# Side-chain substitutions in a minibinder for ribosomal protein uL6

Target, large ribosomal subunit protein uL6 from Chloroflexus aggregans: MSRIGKRPITVPKGVQVTIGEQNLVTVKGPKGTLTQKLHPDMIIKQEGDVITVQRPSDEKLHRSLHGLTRTLINNMIVGVTQGWQRALEINGVGYRAQLEGKTLVLNLGFSHPVRIEPPPNISYIVGERKSANDPLSLTVVGIDKQQVGEEAARIRSLRPPEPYKGKGIKYLEEKIRRKAGKAGKAK

Starting binder, 68 residues: DEEEKRRLRRIDNALFIIAIKLMEMLNEAEDENPYGESDEGVRRIMTLNRLIRQTQRMLIIVAIRLMQ

Predicted complex (target, then binder):
């Protein structure tokens, strides 16, 4: 069910939307430019600072395409204005994160640091840690919603939180289920 | 030329059907795991985001070919 597909999309000031041939849509804003191919059956019109998406029929496929098209346009507008981001925390004594230029350098207990060159349109913000026991903040920032989601999850997967001390990389809001320190206790 | 364009349009439609399904699955996965609370949920969300991006890249390639 796609209530999103019928609601008009407001184009903020500073954003230029170009609806090209075959619905190749380009959205340009303060944070950058995104281009996506949208389904050519969808009728995309801009009147002033409002974009509407109309479907040619009420068939199930057209209803689904209608919702998808509106969602993708909205995500591009948000991306080039506000941006998308995903916050992570790094927990553990000896675990570190820093930026060397734009390159994210992670010390996660491997034999070598993990070096991550940001893909285009991705950047990282590394926070400060007051003490070795405090979490270290790491935020993935970008204009492409799916790209930010993928990058954040990839970084978390490098060292998922372990269940006893919670050492590892987690999402900021993530609640880690911890086990008591009784594992392996023998008579 | 016209035969290739018809083939490209069929590929285009298939990719959009895939995109619809992937977005539905992503919405469901995010509703079930809104804060990345399980490793399985996080891996699923990561994979779905990656597949959606790959589908979008293929759609751009098809669009470029259709404009030639």
């Amino acid at each position: 069910m796609s209530r999103i597909g019928k609601r008009p999309i407001t184009v903020p000031k500073g954003v230029q939307v170009t609806i090209g041939e075959q619905n190749l849509v380009t959205v340009k804003g303060p944070k950058g430019t995104l281009t996506q191919k949208l389904h050519p059956d969808m009728i995309i019109k801009q009147e002033g600072d409002v974009i509407t998406v109309q479907r040619p029929s009420d068939e199930k496929l057209h209803r689904s395409l209608h919702g998808l098209t509106r969602t993708l346009i909205n995500n591009m507008i948000v991306g080039v204005t506000q941006g998308w981001q995903r916050a992570l925390e790094i927990n553990g004594v000896g675990y570190r994160a820093q930026l060397e230029g734009k390159t994210l350098v992670l010390n996660l207990g491997f034999s070598h640091p993990v070096r991550i060159e940001p893909p285009p349109n991705i950047s990282y913000i590394v926070g400060e840690r007051k003490s070795a026991n405090d979490p270290l903040s790491l935020t993935v920032v970008g204009i492409d919603k799916q790209q930010v989601g993928e990058e954040a999850a990839r970084i978390r997967s490098l060292r998922p939180p372990e269940p006893y001390k919670g050492k590892g990389i987690k999402y900021l809001e993530e609640k880690i289920r911890r086990k008591a320190g009784k594992a392996g206790k023998a008579k | 030329d016209e035969e290739e364009k018809r083939r490209l349009r069929r590929i285009d439609n298939a990719l959009f059907i895939i995109a619809i399904k992937l977005m539905e699955m992503l919405n469901e996965a995010e509703d079930e795991n809104p804060y990345g609370e399980s490793d399985e949920g996080v891996r699923r969300i990561m994979t779905l985001n990656r597949l959606i991006r790959q589908t979008q890249r293929m759609l751009i390639i098809v669009a470029i070919r259709l404009m030639q």

The binder has two helices joined by a loop. Helix 1 covers a nonpolar patch around the target's Leu38, Leu65 and Leu68. Helix 2 follows a more polar target helix bearing Gln146, Glu150, Ala153 and Arg156, then reaches the target's Lys37 and Gln22. The loop lies beside target Glu173.

All structures and binding changes described here are computational predictions, not experimental observations. Each variant is made from, and compared with, the working design, meaning the best design so far.

## Phe16Trp

Q: Phe16 in helix 1 rests against the target's Lys37, Leu38, His39 and Leu65. What does tryptophan do here?

A: It is predicted to strengthen binding and enters the working design. Trp16 keeps those neighbors and adds target Leu68, so its larger ring probably covers the nonpolar patch better. The gain comes even though binder Asp12 loses its salt bridge to target Lys37, and binder Asn13 its hydrogen bond to target His39.

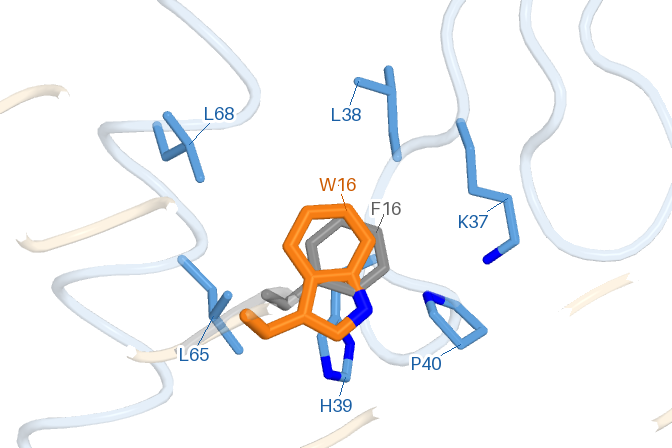
Phe16Trp, with the old side chain gray, the new one orange and target residues, including Leu38, His39, Leu65 and Leu68, blue. In every panel, a dashed line is a polar contact in that particular model; the description keeps to bonds found in a majority of the models.

## Met23Gly + Val42Glu + Gln56Phe

Q: Met23 touches target Leu68, Val42 sits against target Ala153 and Arg156, and Gln56 meets target Gln36 and hydrogen-bonds to the backbone of target Lys37. How does replacing all three fare?

A: The variant scores far below the working design. Gly23 has no lasting contact, Glu42 turns to the target's Tyr171 and a salt bridge with its Arg86, and Phe56 reaches target Leu72 but gives up the hydrogen bond. The new contacts apparently cannot repay the losses, though no single substitution can be blamed.

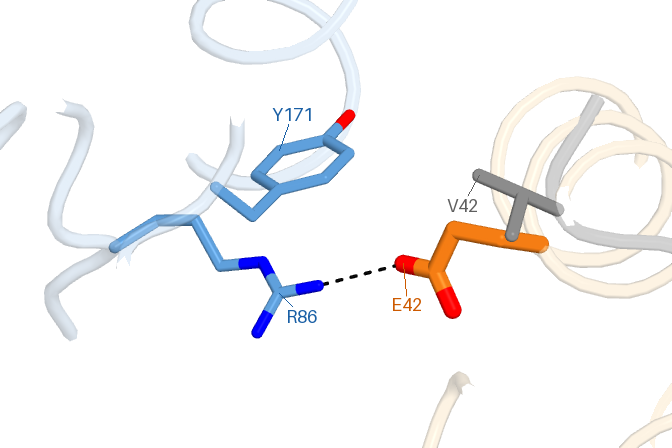
Val42Glu with target Arg86 and Tyr171, the old binder overlaid on the new pose.

## Trp16Gln + Met23Tyr + Ala63Asn

Q: Trp16 spans the target's leucine patch, Met23 touches its Leu68, and Ala63 its Lys37. What follows from more polar residues at these positions?

A: Binding is predicted to weaken. Gln16 retains only target His39, while Tyr23 adds target Leu72 and Asn63 stays against Lys37. Withdrawing the large ring from the leucines is a plausible cause.

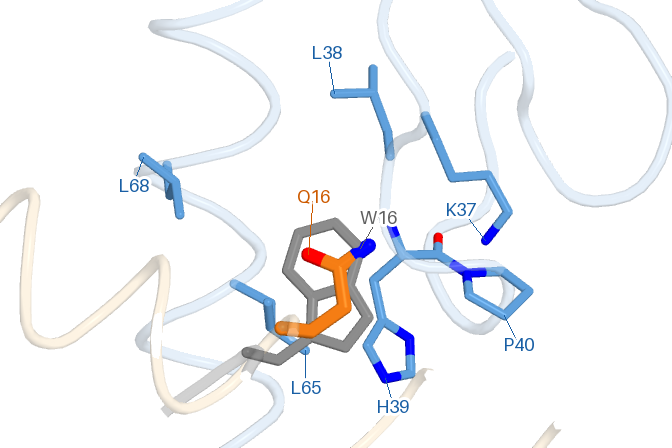
Trp16Gln among target residues including Leu38, His39, Leu65 and Leu68.

## Ile17Val + Tyr35Val

Q: Ile17 has no persistent target partner, and Tyr35 in the loop lies against target Glu173 and Glu174. What if both become valine?

A: The pair is predicted to destabilize the complex. Val17 also lacks a partner, and Val35 only grazes target Arg86. The cost may come from the lost loop contacts or from valine's modest tendency to form helices.

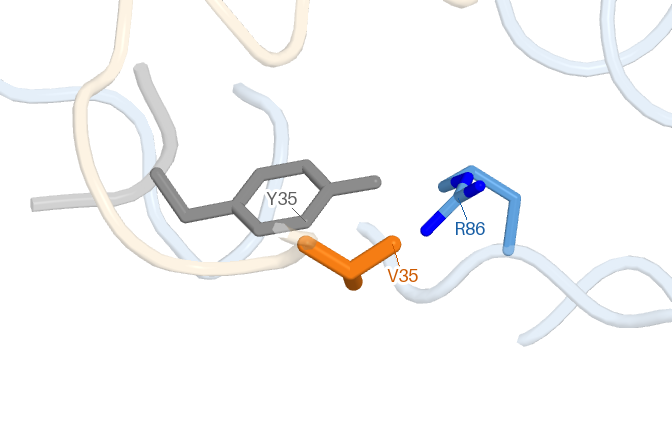
Tyr35Val with target Arg86, the old binder overlaid on the new pose.

## Tyr35Leu + Glu37Asp + Arg50Leu

Q: Tyr35 contacts target Glu173 and Glu174, Glu37 forms a salt bridge with target Arg177, and Arg50 leans on target Glu150. How does this combination compare?

A: It scores far below the working design. Leu35 and Asp37 disengage, while Leu50 stays beside Glu150. The binder shifts, and its Asp39 loses a salt bridge to target Arg156. A loosened loop and the loss of positive charge near Glu150 could both contribute.

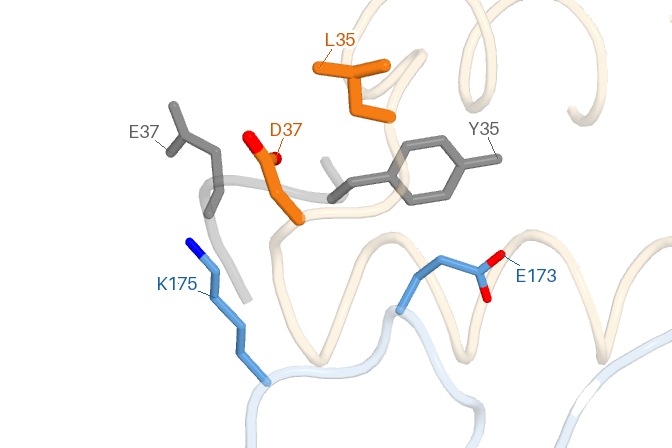
Tyr35Leu + Glu37Asp with target Glu173 and Lys175, the old binder overlaid on the new pose.

## Met23Phe + Tyr35Asn + Gln56Arg

Q: Met23 meets target Leu68, Tyr35 target Glu173 and Glu174, and Gln56 target Gln36 and Lys37. What do these substitutions bring?

A: They are predicted to stabilize the complex, and all three are carried forward. Phe23 touches the target's Leu68, Leu72 and Gln146, and Asn35 keeps Glu173. Arg56 hydrogen-bonds to target Gln36 and Gln146 and forms a salt bridge with target Asp144, while binder Asp12 regains its bridge to Lys37. Wider nonpolar coverage and better charge pairing are likely contributors, but their shares cannot be separated.

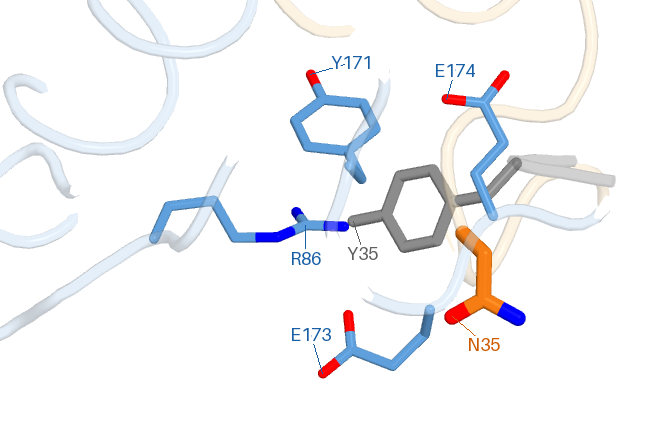
Tyr35Asn with target Arg86, Tyr171, Glu173 and Glu174.

## Phe23Thr + Leu59Trp + Leu66Gln

Q: Phe23 covers target Leu68, Leu72 and Gln146, Leu59 rests on target Lys37, and Leu66 brushes target Gln22. What happens when they change together?

A: Predicted binding weakens sharply. The binder cannot be placed reliably, so there are no contacts to interpret. Removing the ring at position 23 or crowding position 59 might be responsible.

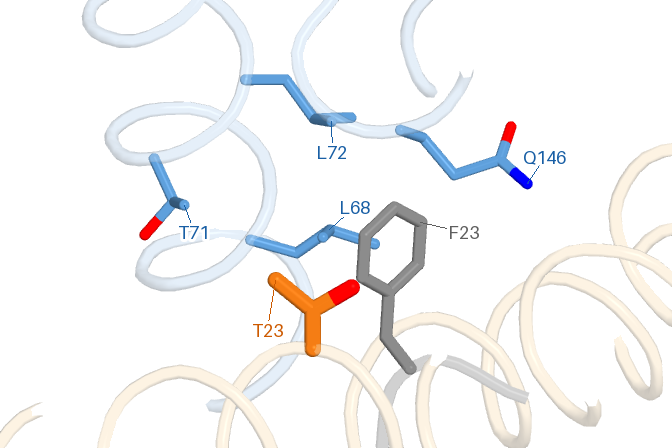
Phe23Thr with target Leu68, Thr71, Leu72 and Gln146.

## Ile52Pro + Arg53Leu + Ala63Met

Q: Ile52 touches target Gln146, Arg53 lies along target Gln146 and Gln147 with a salt bridge to target Glu150, and Ala63 meets target Lys37. How do these helix 2 substitutions fare?

A: The variant falls far below the working design. The binder adopts a different pose, with none of the new residues in steady contact. Proline may distort the helix, and leucine cannot replace arginine's charge pairing.

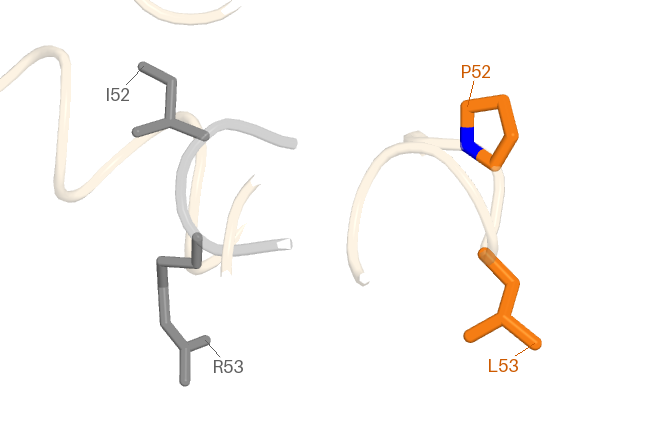
Ile52Pro + Arg53Leu, the old binder overlaid on the new pose.

## Val42Asn

Q: Val42 nestles against target Ala153 and Arg156. What is the effect of a polar residue of similar size?

A: Asparagine is predicted to weaken binding. It keeps Arg156 but trades Ala153 for target Tyr171. Since glutamate here also loses Ala153, this spot probably prefers a small nonpolar side chain.

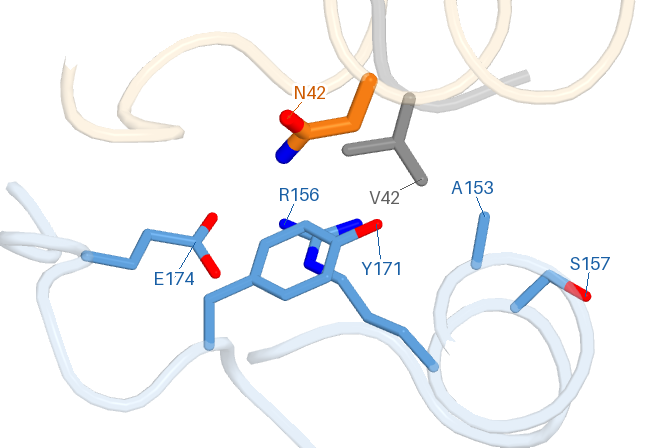
Val42Asn with target residues including Ala153, Arg156 and Tyr171.

## Arg50Val

Q: Arg50 lies against target Glu150 without forming a salt bridge. How does valine compare?

A: It scores below arginine. Val50 still touches Glu150, but the binder shifts, and its Asp12 and Asp39 lose their salt bridges to target Lys37 and Arg156. The variant containing Leu50 also shifts, suggesting that a long, positive side chain helps align the binder.

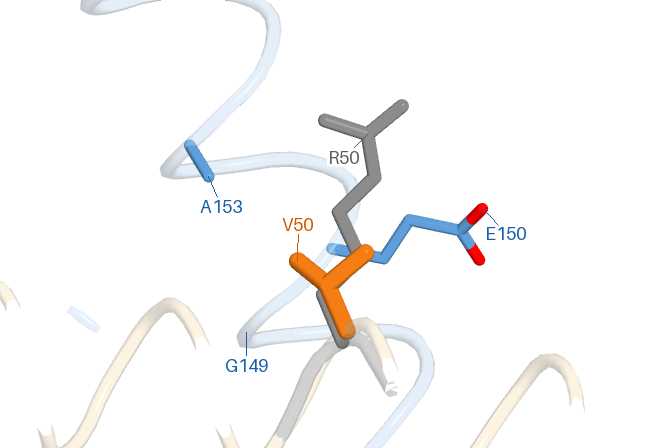
Arg50Val with target Gly149, Glu150 and Ala153, the old binder overlaid on the new pose.

## Glu24Asp + Asn49Gly

Q: Glu24 skims target Ser64, and Asn49 fits against target Gln146 and Glu150. What comes of shrinking both?

A: The change is predicted to destabilize the complex greatly. No dependable binding arrangement emerges, so contacts offer no explanation. Glycine may both leave a gap and loosen helix 2.

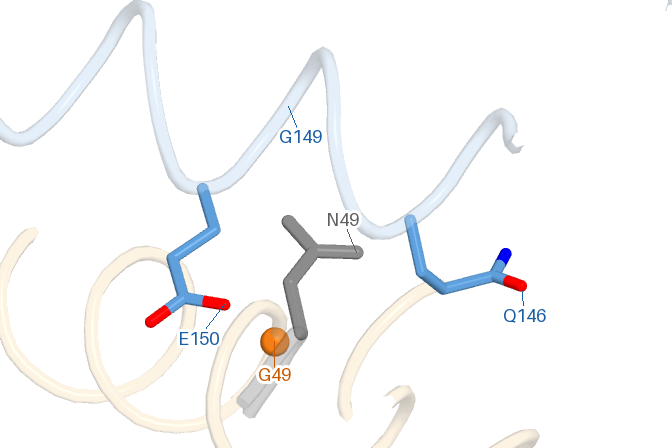
Asn49Gly with target Gln146, Gly149 and Glu150, the variant overlaid on the earlier pose.

## Pro34Tyr

Q: Pro34 in the loop makes only glancing contact with target Arg86. What does an aromatic ring do here?

A: The variant scores about level with the working design and is not kept. Tyr34 hydrogen-bonds to Arg86 and touches target Tyr171, while binder Asn35 loses target Glu173. The gains and losses may cancel.

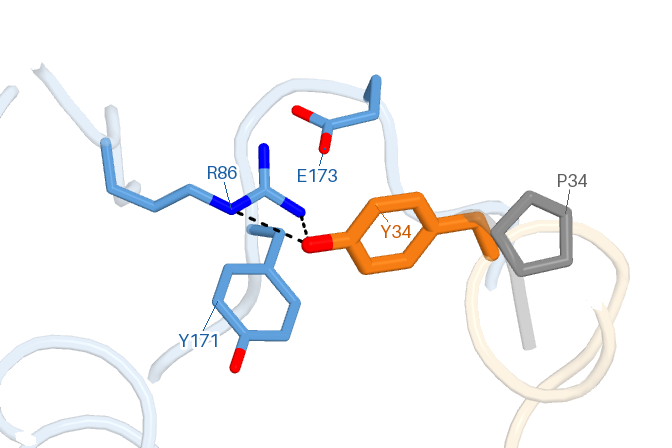
Pro34Tyr with target Arg86, Tyr171 and Glu173.

## Glu24Asp + Met46Asp

Q: Glu24 just reaches target Ser64, and Met46 lies across target Ala153 and Arg154. What if both become aspartate?

A: Weaker binding is predicted. Asp24 has no stable partner, and Asp46 keeps only Ala153, perhaps because it is short and repelled by nearby target Glu150. Both Glu24Asp variants lose ground, but the smaller loss here hints that Asn49Gly contributes to the earlier drop.

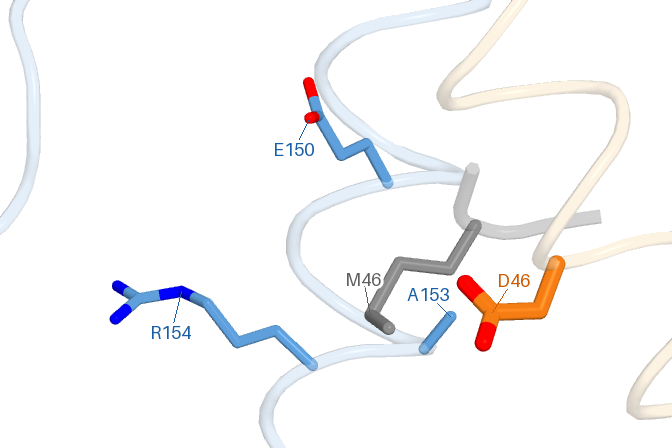
Met46Asp with target Glu150, Ala153 and Arg154.

## Gly36Arg

Q: Gly36 in the loop makes a backbone hydrogen bond to target Arg156. How does arginine fare in its place?

A: Predicted binding is essentially unchanged, and glycine stays. Arg36 loses that bond and sits near the like-charged target Arg177. These contacts look unfavorable and do not explain the neutral outcome.

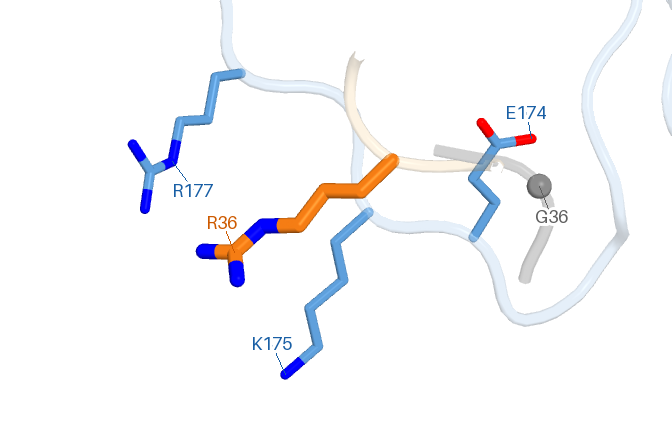
Gly36Arg with target Glu174, Lys175 and Arg177, the old binder overlaid on the new pose.

## Met46Lys + Leu66Met

Q: Met46 contacts target Ala153 and Arg154, and Leu66 lightly touches target Gln22. What does this pair do?

A: It scores above the working design, and both substitutions are kept. Lys46 holds the same neighbors, and Met66 settles more fully against Gln22. Binder Asn13 regains its hydrogen bond to target His39, and binder Trp16 exchanges target Lys37 for Leu72. Lysine may preserve methionine's reach while bringing positive charge near target Glu150, although it forms no salt bridge and neither substitution is tested alone.

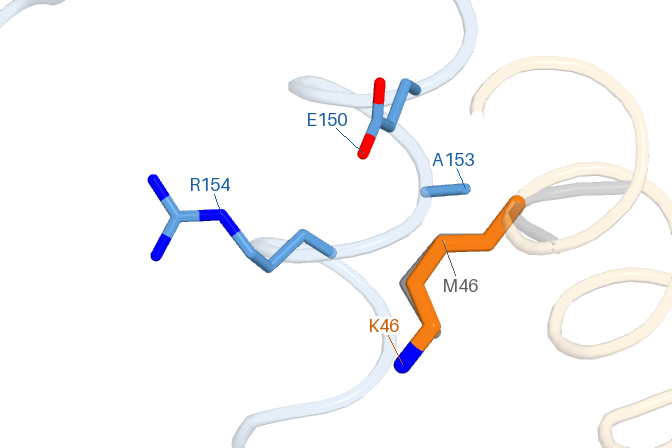
Met46Lys with target Glu150, Ala153 and Arg154.

## Asp39Glu + Asn49Leu

Q: Asp39 forms a salt bridge with target Arg156 and touches target Pro160, while Asn49 meets target Gln146, Gly149 and Glu150. How do glutamate and leucine compare?

A: Together they are predicted to weaken binding severely, leaving the binder's position uncertain. A longer acid might misalign the salt bridge, or leucine might suit its polar surroundings poorly, but no reliable contacts confirm either idea.

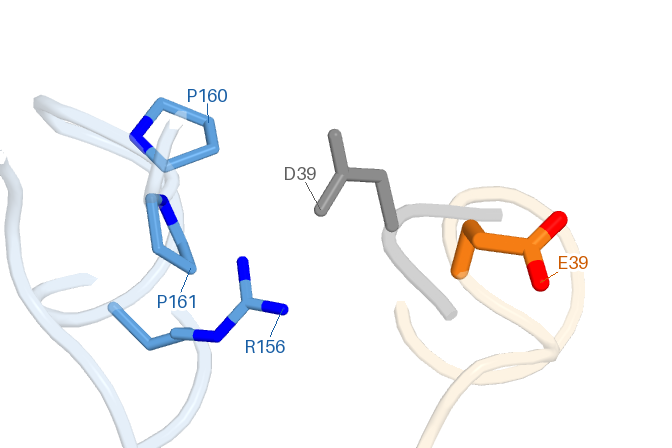
Asp39Glu with target Arg156, Pro160 and Pro161, the variant overlaid on the earlier pose.

## The resulting design

The best design carries Phe16Trp + Met23Phe + Tyr35Asn + Met46Lys + Gln56Arg + Leu66Met. It scores far above the starting binder, and its interface is predicted with confidence.

Final sequence: DEEEKRRLRRIDNALWIIAIKLFEMLNEAEDENPNGESDEGVRRIKTLNRLIRQTRRMLIIVAIRMMQ

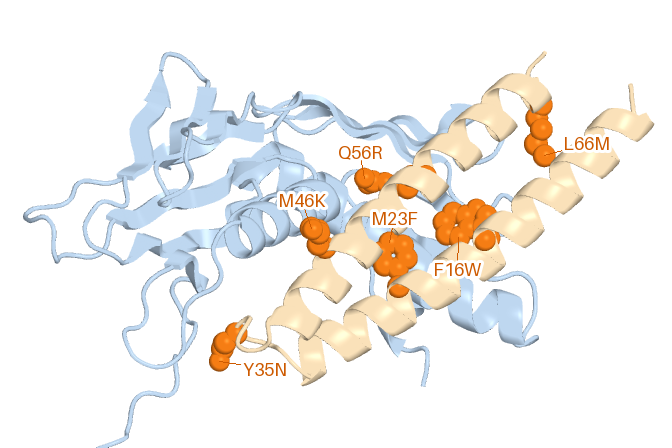
The whole final complex, with the target pale blue, the binder pale orange and side chains that differ from the start as orange spheres.

## What this target wants from a binder

On helix 1, the predictions favor large aromatic residues, Trp16 and probably Phe23, over the target's Leu38, Leu65, Leu68 and Leu72.

On helix 2, they favor small, nonpolar Val42 against target Ala153, and long, positive side chains at 46, 50, 53 and 56 along the target surface carrying Glu150 and Asp144. The best design also retains Asp39 opposite target Arg156 and compact, polar Asn49 beside target Gly149. Of these positions, only 16, 42 and 50 are tested individually.

The predictions disfavor variants that shrink the aromatic residues, make position 42 polar, put an acid at 46, replace Arg50 or Arg53 with nonpolar residues, or introduce glycine or proline into the helices. Variants that strip away loop contacts also lose ground, yet adding contacts at position 34 brings no predicted gain.